Scientist: The target is a SnoaL-like domain-containing protein from Actinomycetes, possibly just one domain of it.

The target sequence is: MTDERTAGAGVSVQDLARLEAIKRLKYRYWRACDTKDPAGVRACFVRAGADIDFGPLGRFDADGLVRVFETIALSRHEGRHRILDMHHGMMPDLTVHGPTEAGGRWTLRFTQLDLLAGTQTLSAIEYDDDYVVEDGEWRMRKSHARTLWSLTQPLSPDAVITDNLP

The starting design, a 90-residue minibinder, is: VDEEELQEIVQELFDMIARDPEQAIKELADYLKRFAEEGDDEAFKGLEELAAVARSYVGQMLDEEVRRKLLRELRKVDKVVRRYKRRKRR

Computed backbone of the complex, before any changes:
């Protein structure tokens, strides 16, 4: 029996709810990255078998990604965070394949300061993701990131950097 | 090596990537060889992950001659990793 309730444009109400849940998952992932929360990062991936490929940064399962994230994001230099990140993801192009499977693409404007190297980097990145429901929650099963371009510049010696993270 | 010592090695090498990437890559290769000889699979895996971080940093370098030189040093690391993984398969 076809569900006759729709939210316009032929998209079912249940698929709209799934799309919103998936968007919220990806937002939680990026916020966990930016707030230096490894447990939050881990929770966004399936328990086992995650297929993660971030190009030059390498390929991982979820535990491996978290170890690399801990090395980079939690690094300190002279008592301060060495790395300051901000992820602004946008322009989702997502498809629900069924009640427990979805996939799609995102663009990402990624900003990073490296206070030890003395650099600032702006990267344009594209994600190609798969999502599944595991234990009643949407999780990433696949996340492939491709850098479209990247700009790295030295920080001025006179730059003033404010860090209000804990 | 215990977990705390490994973390110190990883952090020292990550710091060095910013200051002297050529030396960092050479020491990374040396640590990988040492841990392979000792059969320390967990330490080897941690340093292999750091090698990927180093490759990402090298790939972002503007100076093409420096980048090319450092990529050659990273191929020595890749050789160590491939040799170890081949041994584990057999």

Where does it sit?

Colleague: Its first and third helices lie against a target helix bearing Arg67, Val68, Thr71 and Ile72, and against nearby strands and loops that include Pro56, Leu57, Arg82 and Leu116. The structures and outcomes we discuss are all computed by a structural model, so they are plausible but unmeasured.

Scientist: Take V53I, in the binder's third helix. Is predicted binding stronger or weaker?

Colleague: Stronger. Valine touches the target's Ile72, while isoleucine also reaches Val68 and Thr71. The extra carbon probably fills space against this largely nonpolar helix face. This mutant becomes the current lead.

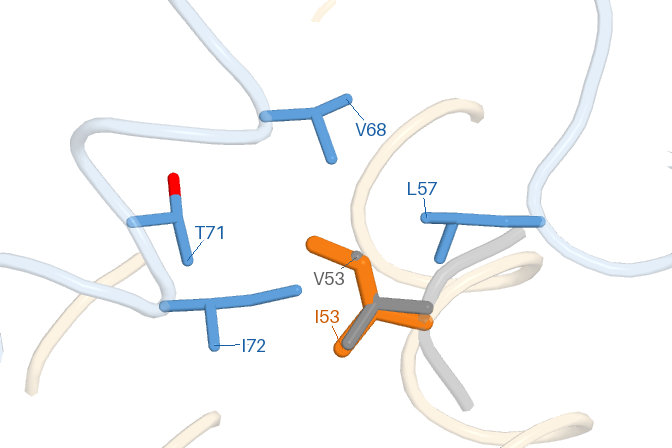
V53I beside target Val68, Thr71 and Ile72, with the old side chain gray, the new one orange and target residues blue. The close-ups each come from a single predicted structure, whose polar contacts are dashed; the discussion ignores those that don't recur across predictions.

Scientist: What consequence does F14Y, in the first helix, have for binding?

Colleague: Essentially none is predicted. Either ring rests against the target's Thr71, Ile72, Ser75 and Arg82, with a backbone hydrogen bond to Arg82. The binder's Tyr57 picks up target Ala117, but the new hydroxyl finds no partner. Phe14 stays.

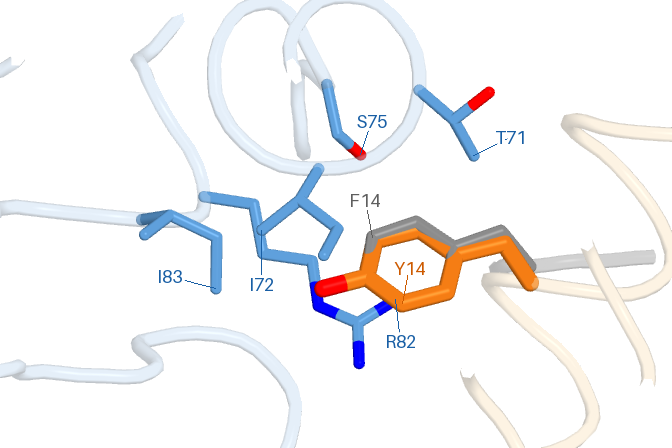
F14Y with target Thr71, Ile72, Ser75 and Arg82.

Scientist: Is S56W, in the third helix, harmful or helpful?

Colleague: Helpful, the model says. Serine only grazes the target's Leu57, whereas tryptophan lies against it, and the binder's Gln60 gains hydrogen bonds to target Thr121 and Thr152. Covering the leucine with a ring may explain the gain, though those bonds could contribute. Trp56 joins the current lead.

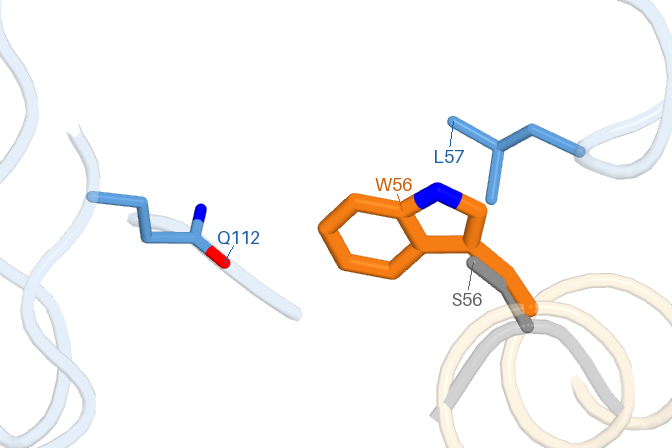
S56W near target Leu57 and Gln112.

Scientist: Does E49R, on the same helix, make modelled binding stronger or weaker?

Colleague: Much weaker. Glutamate forms a salt bridge with the target's Arg67 and touches Val68. Arginine still touches both, but puts a positive charge beside another, which likely costs dearly. The binder's Tyr57 also loses a hydrogen bond to target Gln112. Glu49 stays.

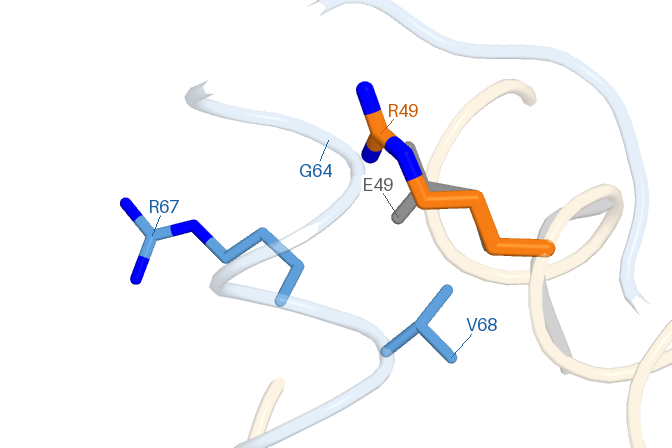
E49R with target Gly64, Arg67 and Val68.

Scientist: What does F14H do to binding?

Colleague: It is predicted to weaken it greatly. Histidine adds a hydrogen bond to the target's Arg82 but gives up phenylalanine's contacts with Ile72 and Ser75. Hydrogen bonds from the binder's Gln11, Tyr57 and Gln60 also go. A smaller, more polar ring seems to fill this spot poorly, so Phe14 remains.

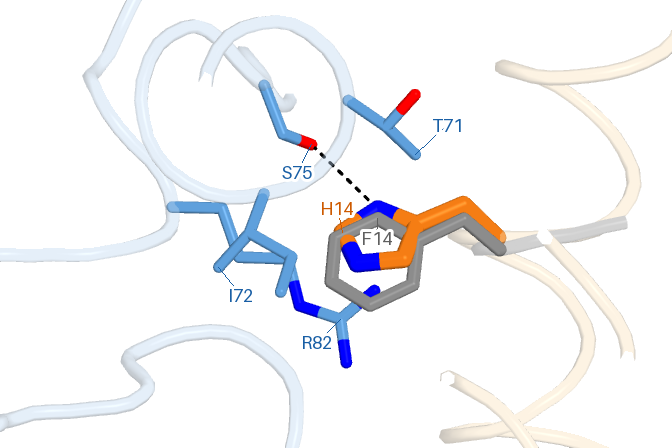
F14H among target Thr71, Ile72, Ser75 and Arg82.

Scientist: Does E49V harm or help the complex?

Colleague: It harms it, in the prediction. Valine touches the target's Arg67 and Val68 but cannot form the salt bridge, and the binder's Tyr57, Gln60 and Leu62 lose contacts too. The drop is smaller than with arginine, as might be expected if attraction is removed without adding repulsion. Glu49 is kept.

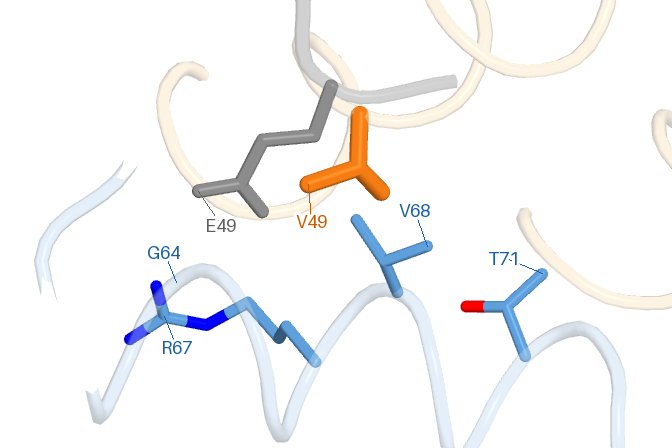
E49V beside target Arg67, Val68 and Thr71.

Scientist: Stronger or weaker for A52W, also in the third helix?

Colleague: Predicted binding is weaker. Alanine touches the target's Leu57. Tryptophan adds Gly58, and the binder's Trp56 now meets target Pro56. Added contact doesn't account for a loss, so perhaps the bulk hinders the helix from seating. The replacement is dropped.

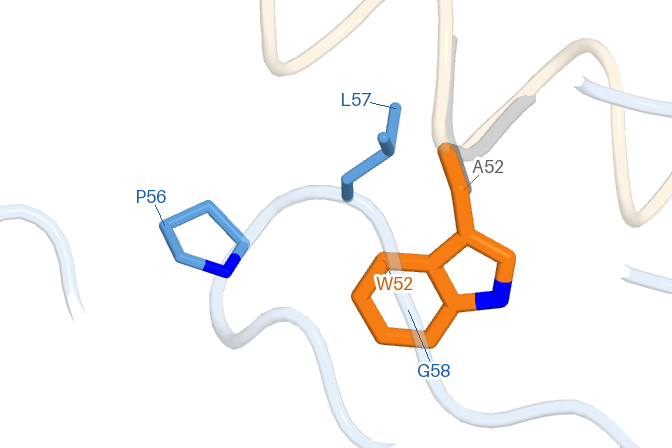
A52W with target Pro56, Leu57 and Gly58.

Scientist: And what follows from A52G?

Colleague: Computed binding becomes stronger. Glycine only brushes the target's Pro56 and Leu57, but the binder's Arg55 now lies against that proline and hydrogen-bonds to its backbone. Glycine usually costs helix stability, yet here removing the methyl may allow a closer fit. Gly52 enters the current lead.

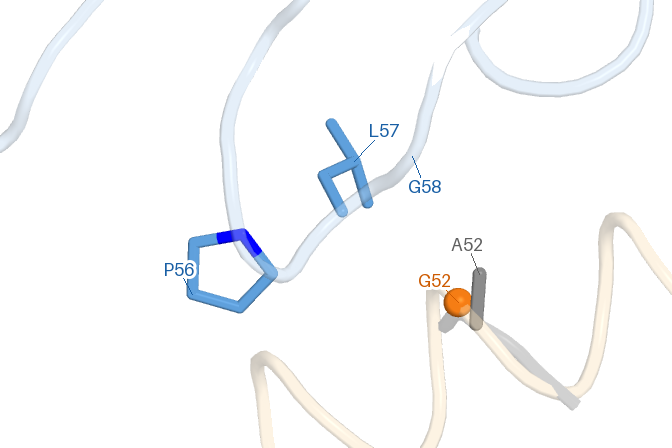
A52G with target Pro56, Leu57 and Gly58.

Scientist: Is E49K harmful or helpful?

Colleague: Very harmful, by the model. Lysine keeps contact with the target's Val68 and hydrogen-bonds to Thr71, but the bridge to Arg67 is gone, as is the bond from binder Gln60 to target Thr121. Together with arginine and valine, it suggests that negative charge is what matters here. Glu49 stays.

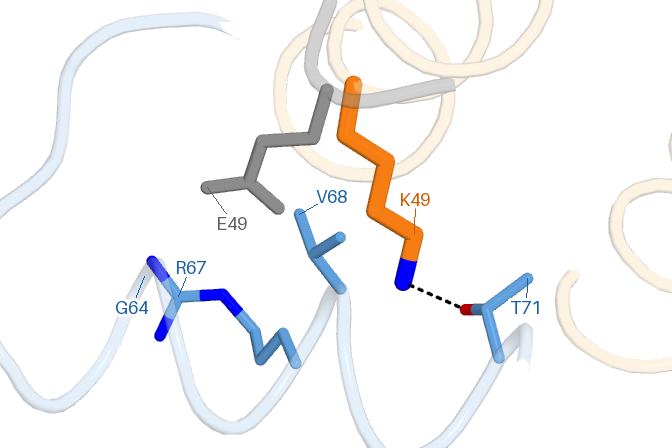
E49K near target Arg67, Val68 and Thr71.

Scientist: Is the G39D mutant expected to bind more strongly or more weakly?

Colleague: Neither; about equally. This position is in a binder loop, where neither glycine nor aspartate makes lasting contact with the target. The current lead is unchanged.

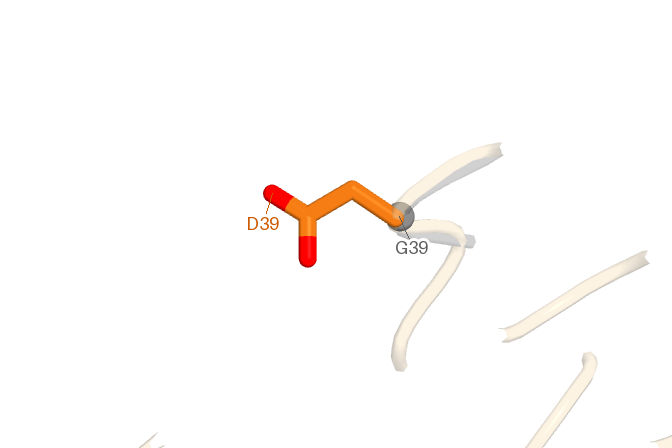
G39D, with no target residue close enough to draw.

Scientist: What effect does K45Q, in the third helix, have?

Colleague: Predicted binding hardly changes. Lysine sits near the target's like-charged Arg67, and glutamine hydrogen-bonds to it instead. That looks favorable, so the contacts don't explain the flat result. Lys45 is retained.

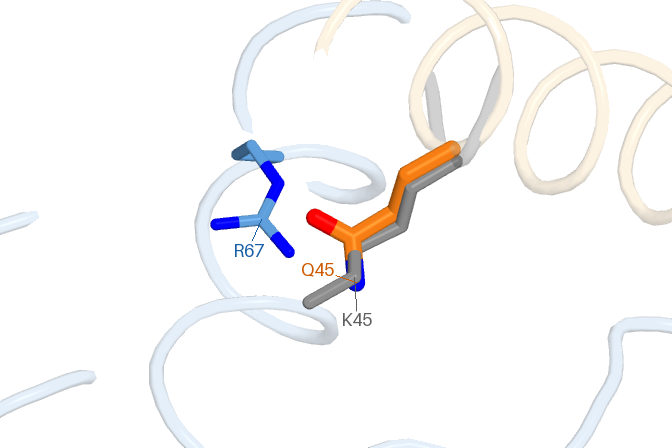
K45Q beside target Arg67.

Scientist: Does G52M help or harm?

Colleague: It does great harm to modelled binding. Where glycine skims the target's Pro56 and Leu57, methionine reaches to its Phe60, and the binder's Arg55 loses its hold on Pro56. As with tryptophan, a large side chain seems to obstruct the fit. Gly52 stays.

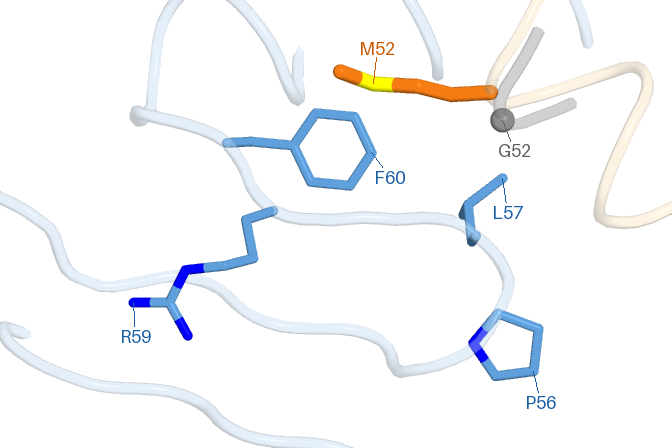
G52M with target Pro56, Leu57, Arg59 and Phe60.

Scientist: Which word suits binding with F14I, stronger or weaker?

Colleague: Weaker, by a large predicted margin. Isoleucine keeps only the target's Thr71, losing Ile72, Ser75 and Arg82. The binder's Val10, Gln11 and Asp15 shed contacts too, although its Trp56 gains some. Hydrophobicity alone appears insufficient without a broad ring to span the site. Phe14 remains.

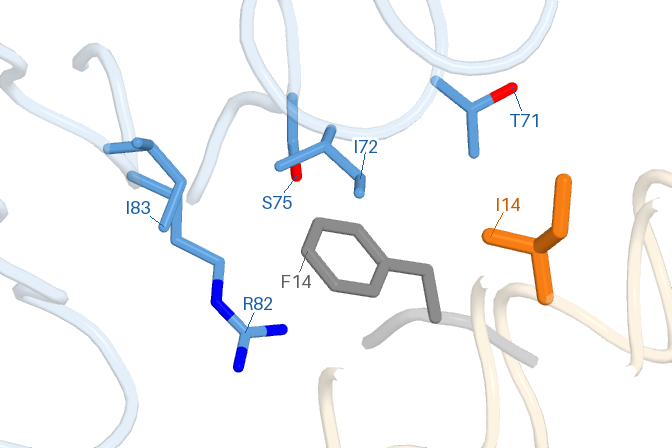
F14I among target Thr71, Ile72, Ser75 and Arg82.

Scientist: What is the consequence of R55I, in the third helix?

Colleague: Little or none for computed binding. Isoleucine still touches the target's Pro56 but cannot make arginine's hydrogen bond to its backbone. That bond therefore seems dispensable, and is unlikely to be the whole reason for the gain with Gly52. Arg55 is kept.

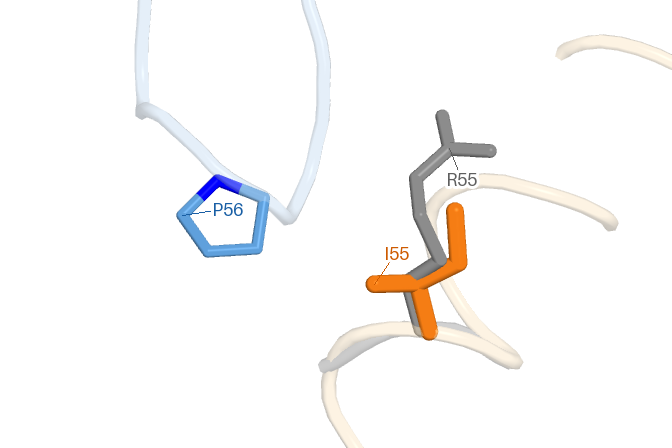
R55I next to target Pro56.

Scientist: Is R19A, in the first helix, harmful or helpful?

Colleague: Neither; it is predicted to be roughly neutral. Arginine touches the target's Leu116 and alanine makes no lasting contact, so this interaction probably contributes little. The current lead keeps Arg19.

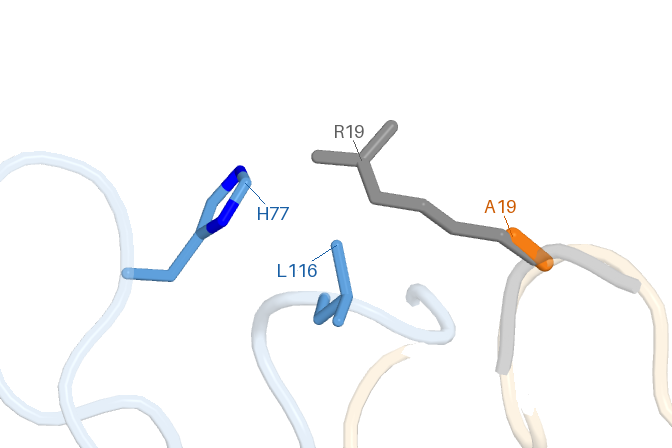
R19A near target His77 and Leu116.

Scientist: Now M16K, W56H, D63N and L70A together. Stronger or weaker?

Colleague: Stronger, in the model. Histidine lies against the target's Leu57 as tryptophan does. Binder positions 16 in the first helix, 63 in a loop and 70 in the fourth helix have no lasting target contact before or after. The binder's Arg19 leaves target Leu116, and its Arg55 and Gln60 lose hydrogen bonds to target Pro56 and Thr121, respectively. The contacts don't explain the gain, and no single replacement can take the credit. All four enter the current lead.

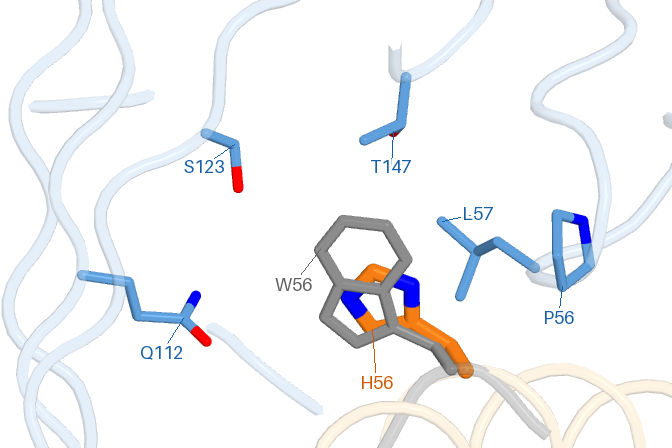
W56H with target Pro56, Leu57 and Gln112.

Scientist: What does F14Y do to binding in this background?

Colleague: It is predicted to weaken it. Tyrosine keeps phenylalanine's contacts with the target's Thr71, Ile72, Ser75 and Arg82, but the binder's Tyr57 loses touch with Ile72. The same replacement was neutral earlier, so tolerance for the hydroxyl may depend on the surrounding fit. Phe14 stays.

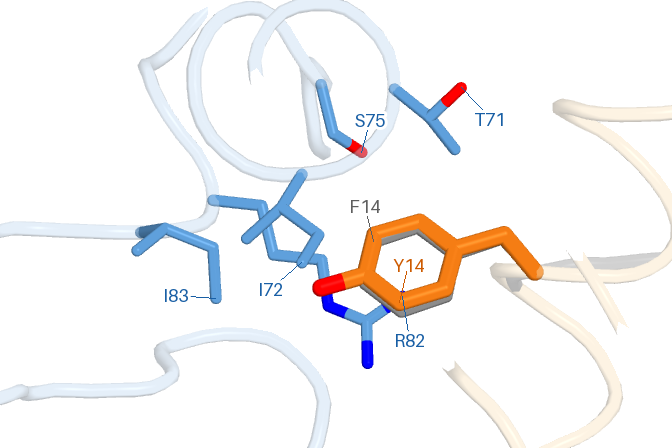
F14Y with target Thr71, Ile72, Ser75, Arg82 and Ile83.

Scientist: Which design comes out best overall?

Colleague: The one carrying M16K, A52G, V53I, S56H, D63N and L70A. Its predicted binding is far stronger than the starting design's, and its interface is modelled with confidence.

Its sequence is: VDEEELQEIVQELFDKIARDPEQAIKELADYLKRFAEEGDDEAFKGLEELAGIARHYVGQMLNEEVRRKALRELRKVDKVVRRYKRRKRR

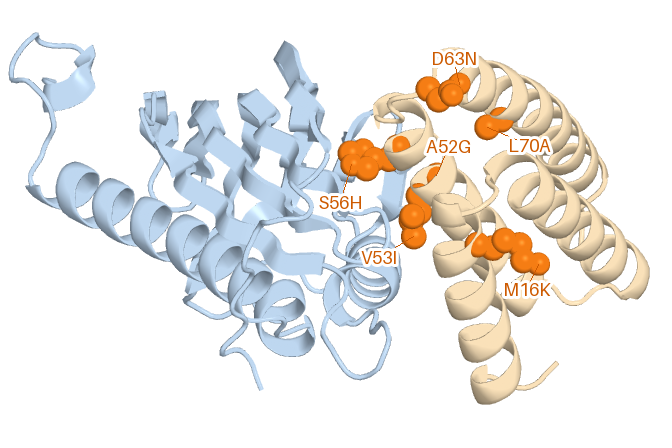
The final complex, with the target pale blue, the binder pale orange and side chains that differ from the start as orange spheres.

Scientist: So what does this target want from a binder?

Colleague: The predictions favor phenylalanine at binder position 14, spanning the target's Thr71, Ile72, Ser75 and Arg82, and glutamate at 49, paired with its Arg67. They favor isoleucine at 53 against the target helix, glycine at 52 beside target Pro56 and Leu57, and a ring at 56 over that leucine, with histidine supported only in combination. The binder's Gln11, Asp15 and Tyr57 add polar contacts with target Thr71, Arg82 and Gln112, respectively, though they are untested by replacement.

The predictions argue against bulk at 52, against losing the acid at 49, especially for a positive charge, and against histidine or isoleucine at 14, where even tyrosine is neutral at best. The replacements at 19, 39, 45 and 55 matter little. Overall, fit and that key charge pairing appear to count for more than an extra hydrogen bond.